Student: The target is a RecX family transcriptional regulator from Lichenifustis flavocetrariae, possibly just one domain of it.

Target sequence: MASDTMMTERGILRKERIRMRENDQNGLDAAMIMRMATGYLARYSASTHRLRQVLERRVKRWHDTRKLPHMDASEVASLLDEVVRRLNQIGLLDDTAFAVARTERLVHKGLPRARVRLALAAEGIDPRQAELDAIMVDDEAAQARRFAARKRLGPFRSRSPELYRDKDIRSLIRAGFSPRHAIAVVDGEGNQQE

Starting binder, an 84-residue minibinder: DDEEDMKIIWNLIKKMYKFVKKKKKKSKKDGDDDDDDDDEKDRIFDQLDFLRKLLQRFLRRRGYPLTPDEIRELIEIKQFLEER

Here is the predicted structure of the unmutated complex.
Amino acid sequence: MASDTMMTERGILRKERIRMRENDQNGLDAAMIMRMATGYLARYSASTHRLRQVLERRVKRWHDTRKLPHMDASEVASLLDEVVRRLNQIGLLDDTAFAVARTERLVHKGLPRARVRLALAAEGIDPRQAELDAIMVDDEAAQARRFAARKRLGPFRSRSPELYRDKDIRSLIRAGFSPRHAIAVVDGEGNQQE
Amino acid sequence: DDEEDMKIIWNLIKKMYKFVKKKKKKSKKDGDDDDDDDDEKDRIFDQLDFLRKLLQRFLRRRGYPLTPDEIRELIEIKQFLEER
């Protein structure tokens, strides 16, 4: 009974090994990586930098799942370059459009300039471009009010803002606002001027 | 080929709009105030808007006629994005 099961399992493993060799001959190619990329882009905006990171991880997982040795890094890079070129040709990948939309979103959310720049840099985008600077807001008090309104901090709370004063001030400081602006927003000093 | 590219873009828009509608209903029920969920939602909506604009530029260049259903869906997507 146990011997038969082990022999059957060995036979199954041999078949799977043969199928794995046939898959190696047909291999991971640009078409498969393109499907990975369009699958990601069907959900999320991405810079070229971010998309390459995602694809590198998915390529490794593809091999891990199939118990195959990982591809050489230069081979992966060449396939990614081909896919990125194709996505650029279609227009599905566009770092300029990504950077503008991301900057506009973060400014609308009330992030201060320094945090918008950090977020862009994390996406591999040079944050010092004049077009992006033109979108950013220098008025930190206005951004702090926008952030607090969106997060319902301080005077924007529906209930018991006094109970949460210190917590809300800390939230604004954690978001990158100076203590002066954080306190002013939570204590409501800017609301009357609007 | 422009026709192949247009099909890729349109298929992505349809998949994404279906996903975004499902996500919006789920988020409304949760009432959750998670920063990670907020950022993910922003990335999703921004991508849908980007794809819609890309398709519009592509169609303007080619003069490709959309079916009445496709036109209706694009109008619905635009209105959905403007609600934000």

What is the site like?

Tutor: It is mostly helical, with a nonpolar patch around the target's A42, I90 and L92, a loop carrying Y44 and S45, and basic residues including R86, R102 and R105. Every structure and every gain, loss or tie here is a computed estimate, not a measurement.

Student: The first variant replaces R with D at position 43. This binder arginine pairs with the target's E123 but sits near its like-charged R50 and R102.

Tutor: It is predicted to bind more weakly, so the start remains the baseline. D43 forms salt bridges with R102 and R105, but the E123 pairing goes, as do binder E40's contacts with Y44. Those losses may outweigh the better charge match.

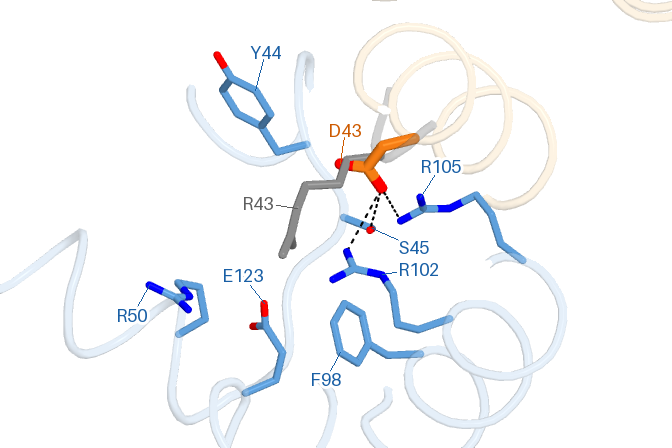
R to D at position 43 near the target's R102, R105 and E123, with the old side chain gray, the new one orange and target residues blue. Dashes in these pictures mark polar contacts in a single prediction; a bond that most other predictions lack is treated as absent in the text.

Student: What about L to M at position 51, in the second helix? The leucine grazes the target's L41 and L92.

Tutor: By the model, this is more likely to bind, and it becomes the baseline. M51 has no consistent target contact, but the pose shifts, bringing binder I8 against I90 and binder L12 against L41. The benefit is probably indirect.

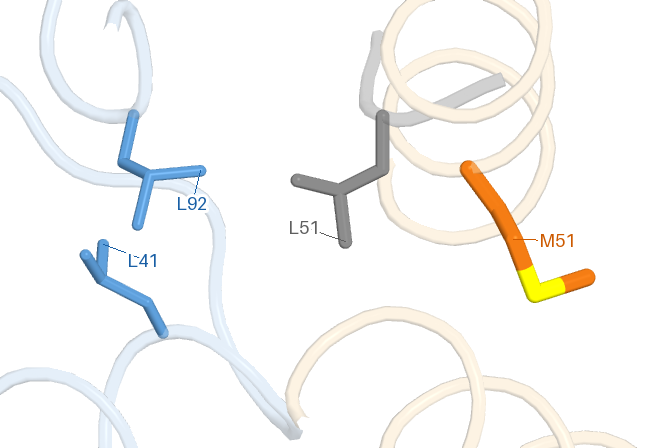
L to M at position 51, with the target's L41 and L92.

Student: Next come F to T at position 19 and F to A at position 50. These rings rest on the target's R43 and L92, respectively.

Tutor: Predicted binding is weaker. T19 still meets R43, while A50 only brushes S45. Lost nonpolar surface is a plausible cause, though the replacements cannot be separated here.

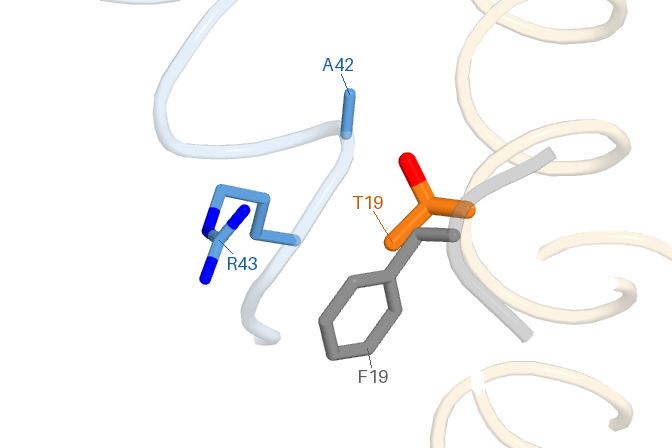
F to T at position 19, with the target's A42 and R43.

Student: Suppose F to T at position 19 comes with D to E at position 5? The aspartate pairs with the target's R86 and touches I90.

Tutor: That variant is much less likely to bind, by the model. E5 keeps I90 but loses the salt bridge, and T19 again touches the target's R43. Either replacement could be responsible.

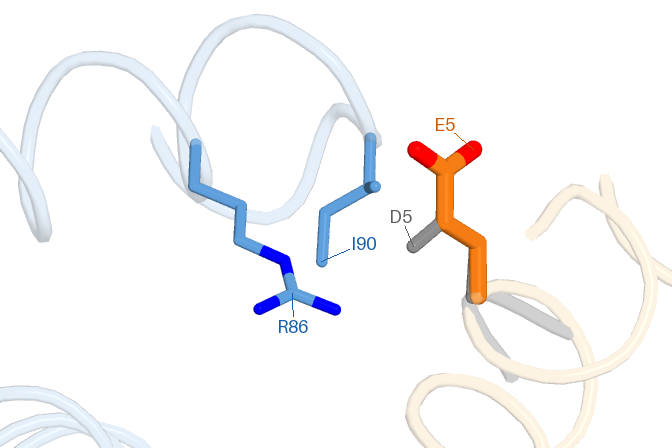
D to E at position 5, with the target's R86 and I90.

Student: And E to I at position 4, where the glutamate just reaches the target's R86?

Tutor: The model predicts far weaker binding. I4 finds no lasting contact, and the pose moves, separating binder I8 from I90 and binder L12 from L41 and A42. An acid near R86 may help position the first helix.

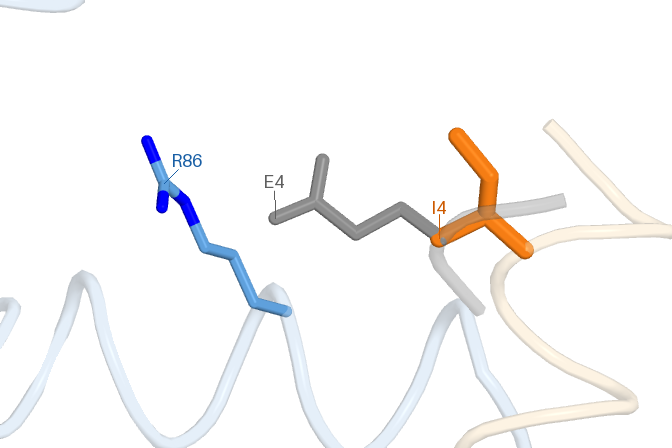
E to I at position 4, with the target's R86.

Student: What does D to E at position 5 do alone, given the aspartate's contacts with R86 and I90?

Tutor: Predicted binding is essentially unchanged, and the baseline stays. E5 again loses the salt bridge, which therefore seems dispensable. That points to threonine at 19, or the combination, for the earlier pair's large drop.

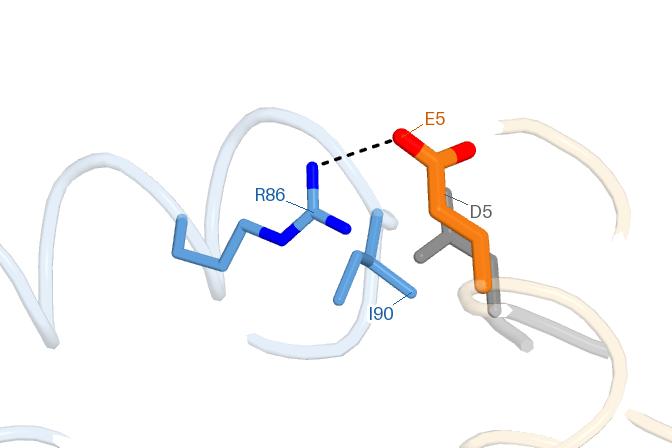
D to E at position 5, beside the target's R86 and I90.

Student: Now L to I at position 12. This leucine nestles among the target's T38, L41, A42 and L92.

Tutor: It is predicted to bind more weakly. I12 loses L41, and binder Q47 loses its hydrogen bond to A42's backbone. Isoleucine branches closer to the backbone, which probably fits this pocket less well.

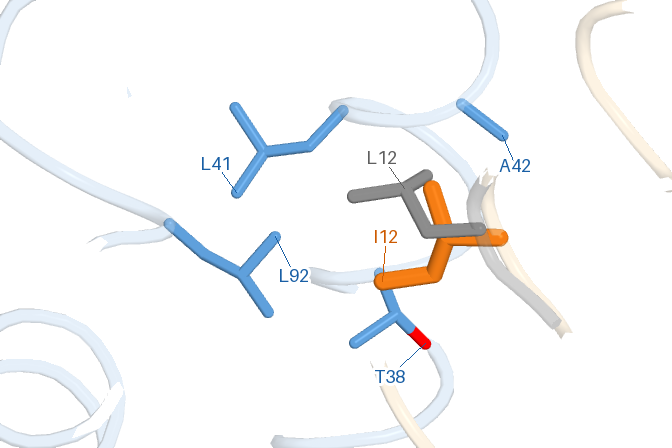
L to I at position 12, with the target's T38, L41, A42 and L92.

Student: How about L to F at position 12, in that same pocket, with F to M at position 50, which lies on the target's L92?

Tutor: The pair is about as likely to bind, by the model, and is not carried forward. F12 retains the leucine's contacts and M50 still covers L92. Both positions seem to accept another large nonpolar residue, at least together.

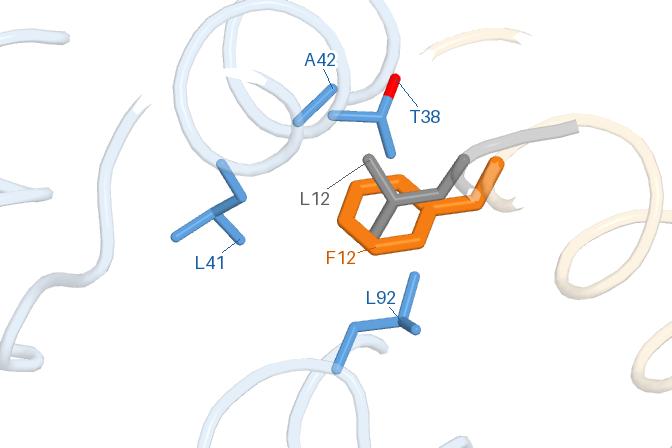
L to F at position 12, with the target's T38, L41, A42 and L92.

Student: Then F to Q at position 50 and L to K at position 54? Both old residues lean on the target's L92.

Tutor: Binding is predicted to be much weaker. Q50 has no stable contact, K54 hydrogen-bonds to G91's backbone, and the shifted pose breaks binder D46's salt bridge with R105. Together, the polar residues probably cover L92 poorly.

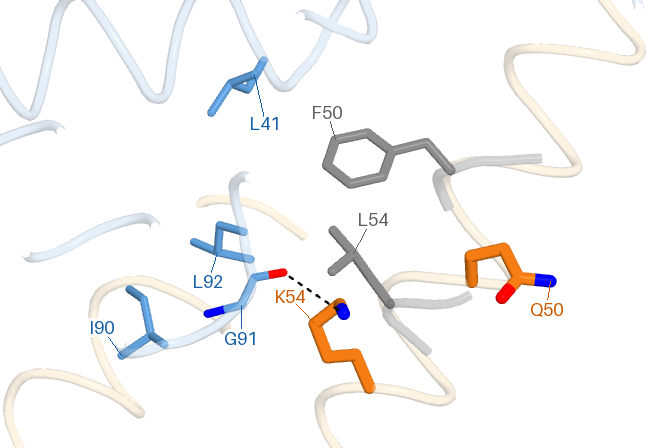
F to Q at position 50 and L to K at position 54, with the target's L41, I90, G91 and L92.

Student: Consider Q to D at position 47. The glutamine hydrogen-bonds to the backbone of the target's L41, A42 and S45, and lies against its R43 and Y44.

Tutor: By the model, it is far less likely to bind, and no reliable pose emerges. Aspartate is shorter and cannot donate hydrogen bonds to backbone carbonyls, which may explain the drop.

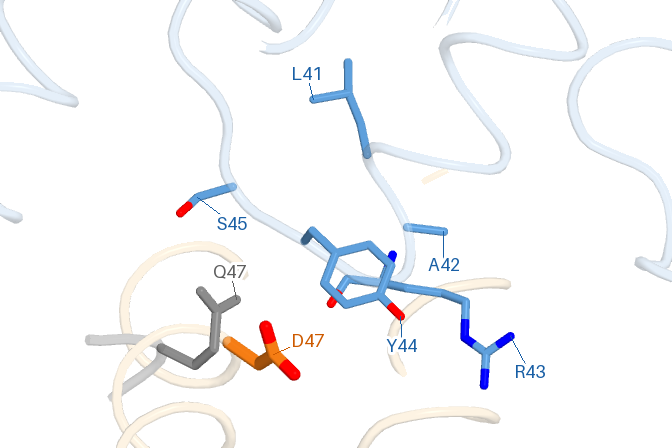
Q to D at position 47, with the target's L41, A42, R43, Y44 and S45.

Student: What of L to E at position 12, amid the target's T38, L41, A42 and L92?

Tutor: Predicted binding is far weaker, and the binder cannot be placed with confidence. Burying a charge in this largely nonpolar pocket is probably costly.

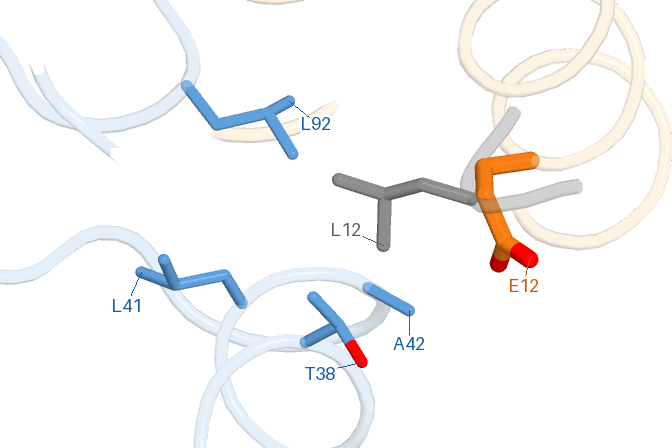
L to E at position 12, with the target's T38, L41, A42 and L92.

Student: And the opposite charge in that pocket, L to K at position 12?

Tutor: It too is much less likely to bind, by the model, with no dependable pose. The pocket appears to reject either charge.

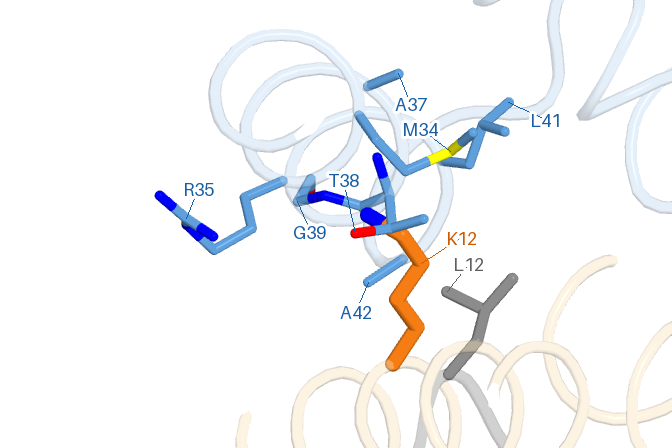
L to K at position 12, laid onto the earlier design's pose, with target residues including T38, L41 and A42.

Student: Another variant combines L to Y at position 12, in the pocket, with R to W at position 43. In the baseline, that arginine touches and hydrogen-bonds to the target's Y44.

Tutor: It is predicted to bind much more weakly. Y12 keeps the pocket contacts and adds a hydrogen bond to L41's backbone, while W43 moves to the target's R43. Binder Q47 loses its bonds to L41 and A42, so either bulky newcomer may be disturbing it.

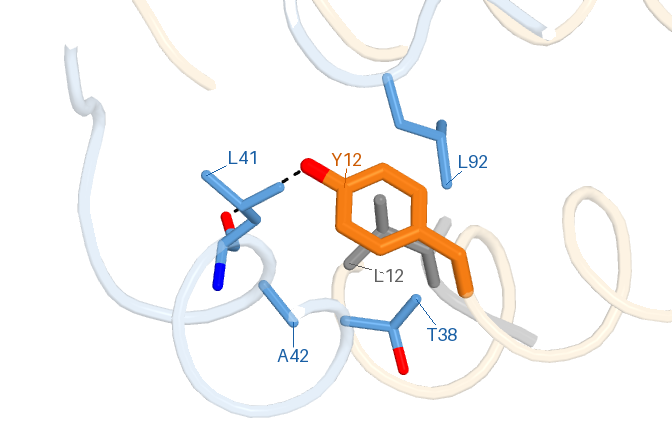
L to Y at position 12, with the target's T38, L41, A42 and L92.

Student: What happens with F to L at position 19, where the ring lies on the target's R43?

Tutor: The model makes it far less likely to bind. L19 only skims the target's A42 and R43, the pose shifts, and binder Q47 loses its bonds to A42 and S45. A flat ring probably suits the arginine better, consistent with both threonine variants.

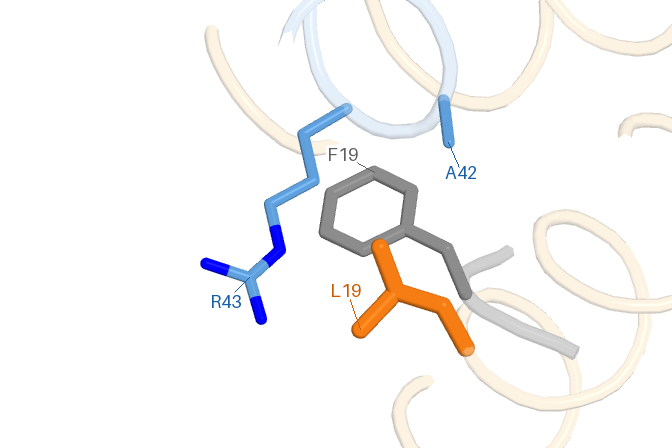
F to L at position 19, with the target's A42 and R43.

Student: And D to T at position 46? The aspartate forms salt bridges with the target's R102 and R105.

Tutor: Weaker binding is predicted. T46 makes no persistent contact, presumably because a neutral side chain cannot hold those arginines.

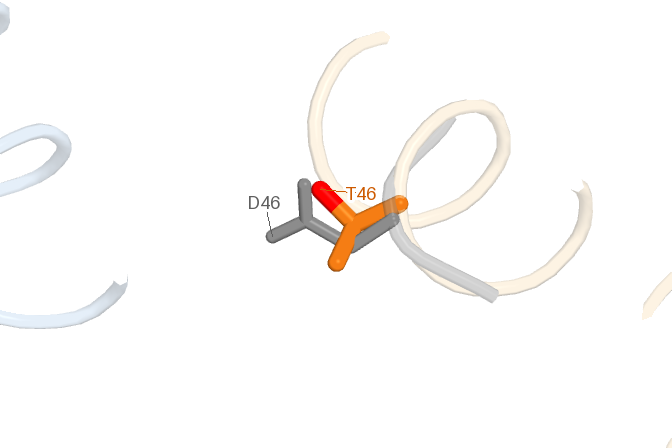
D to T at position 46, with the old binder laid onto the new pose and no target residue near enough to draw.

Student: What about L to F at position 54 with G to E at position 63? The leucine touches the target's L92, while the glycine, in a loop, has no regular target contact.

Tutor: This variant is predicted to bind more tightly and becomes the baseline. F54 spreads across I90, G91 and L92, while E63 stays off the interface. Broader nonpolar coverage is the likely reason, though neither replacement is tested alone.

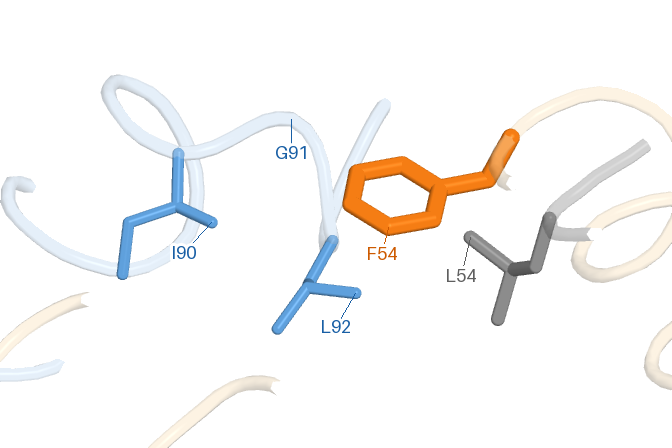
L to F at position 54, with the target's I90, G91 and L92.

Student: Which design is best overall?

Tutor: That one, carrying L to M at position 51, L to F at position 54 and G to E at position 63. By the model, it is far more likely to bind than the start, with a confidently predicted interface.

Final sequence: DDEEDMKIIWNLIKKMYKFVKKKKKKSKKDGDDDDDDDDEKDRIFDQLDFMRKFLQRFLRRREYPLTPDEIRELIEIKQFLEER

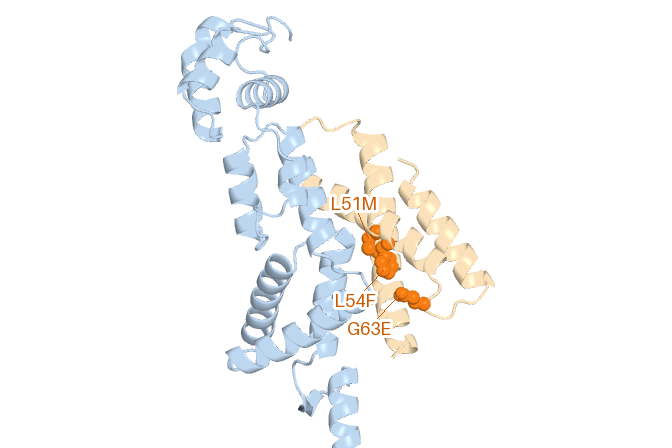
The final complex, with the target pale blue, the binder pale orange and side chains that differ from the start as orange spheres.

Student: So what does this target want from a binder?

Tutor: The predictions favor nonpolar cover for the target's L41, A42, I90 and L92, with leucine or possibly phenylalanine at binder position 12, methionine at 51, and large nonpolar residues at 50 and 54. They favor phenylalanine at 19 against the target's R43, and glutamine at 47 to hydrogen-bond to its backbone. Acids suit position 4, near R86, and position 46, near R105, although binder position 43 does better with arginine than aspartate.

They disfavor charge or isoleucine at 12, smaller residues at 19, aspartate at 47, and polar residues at 50 and 54 together.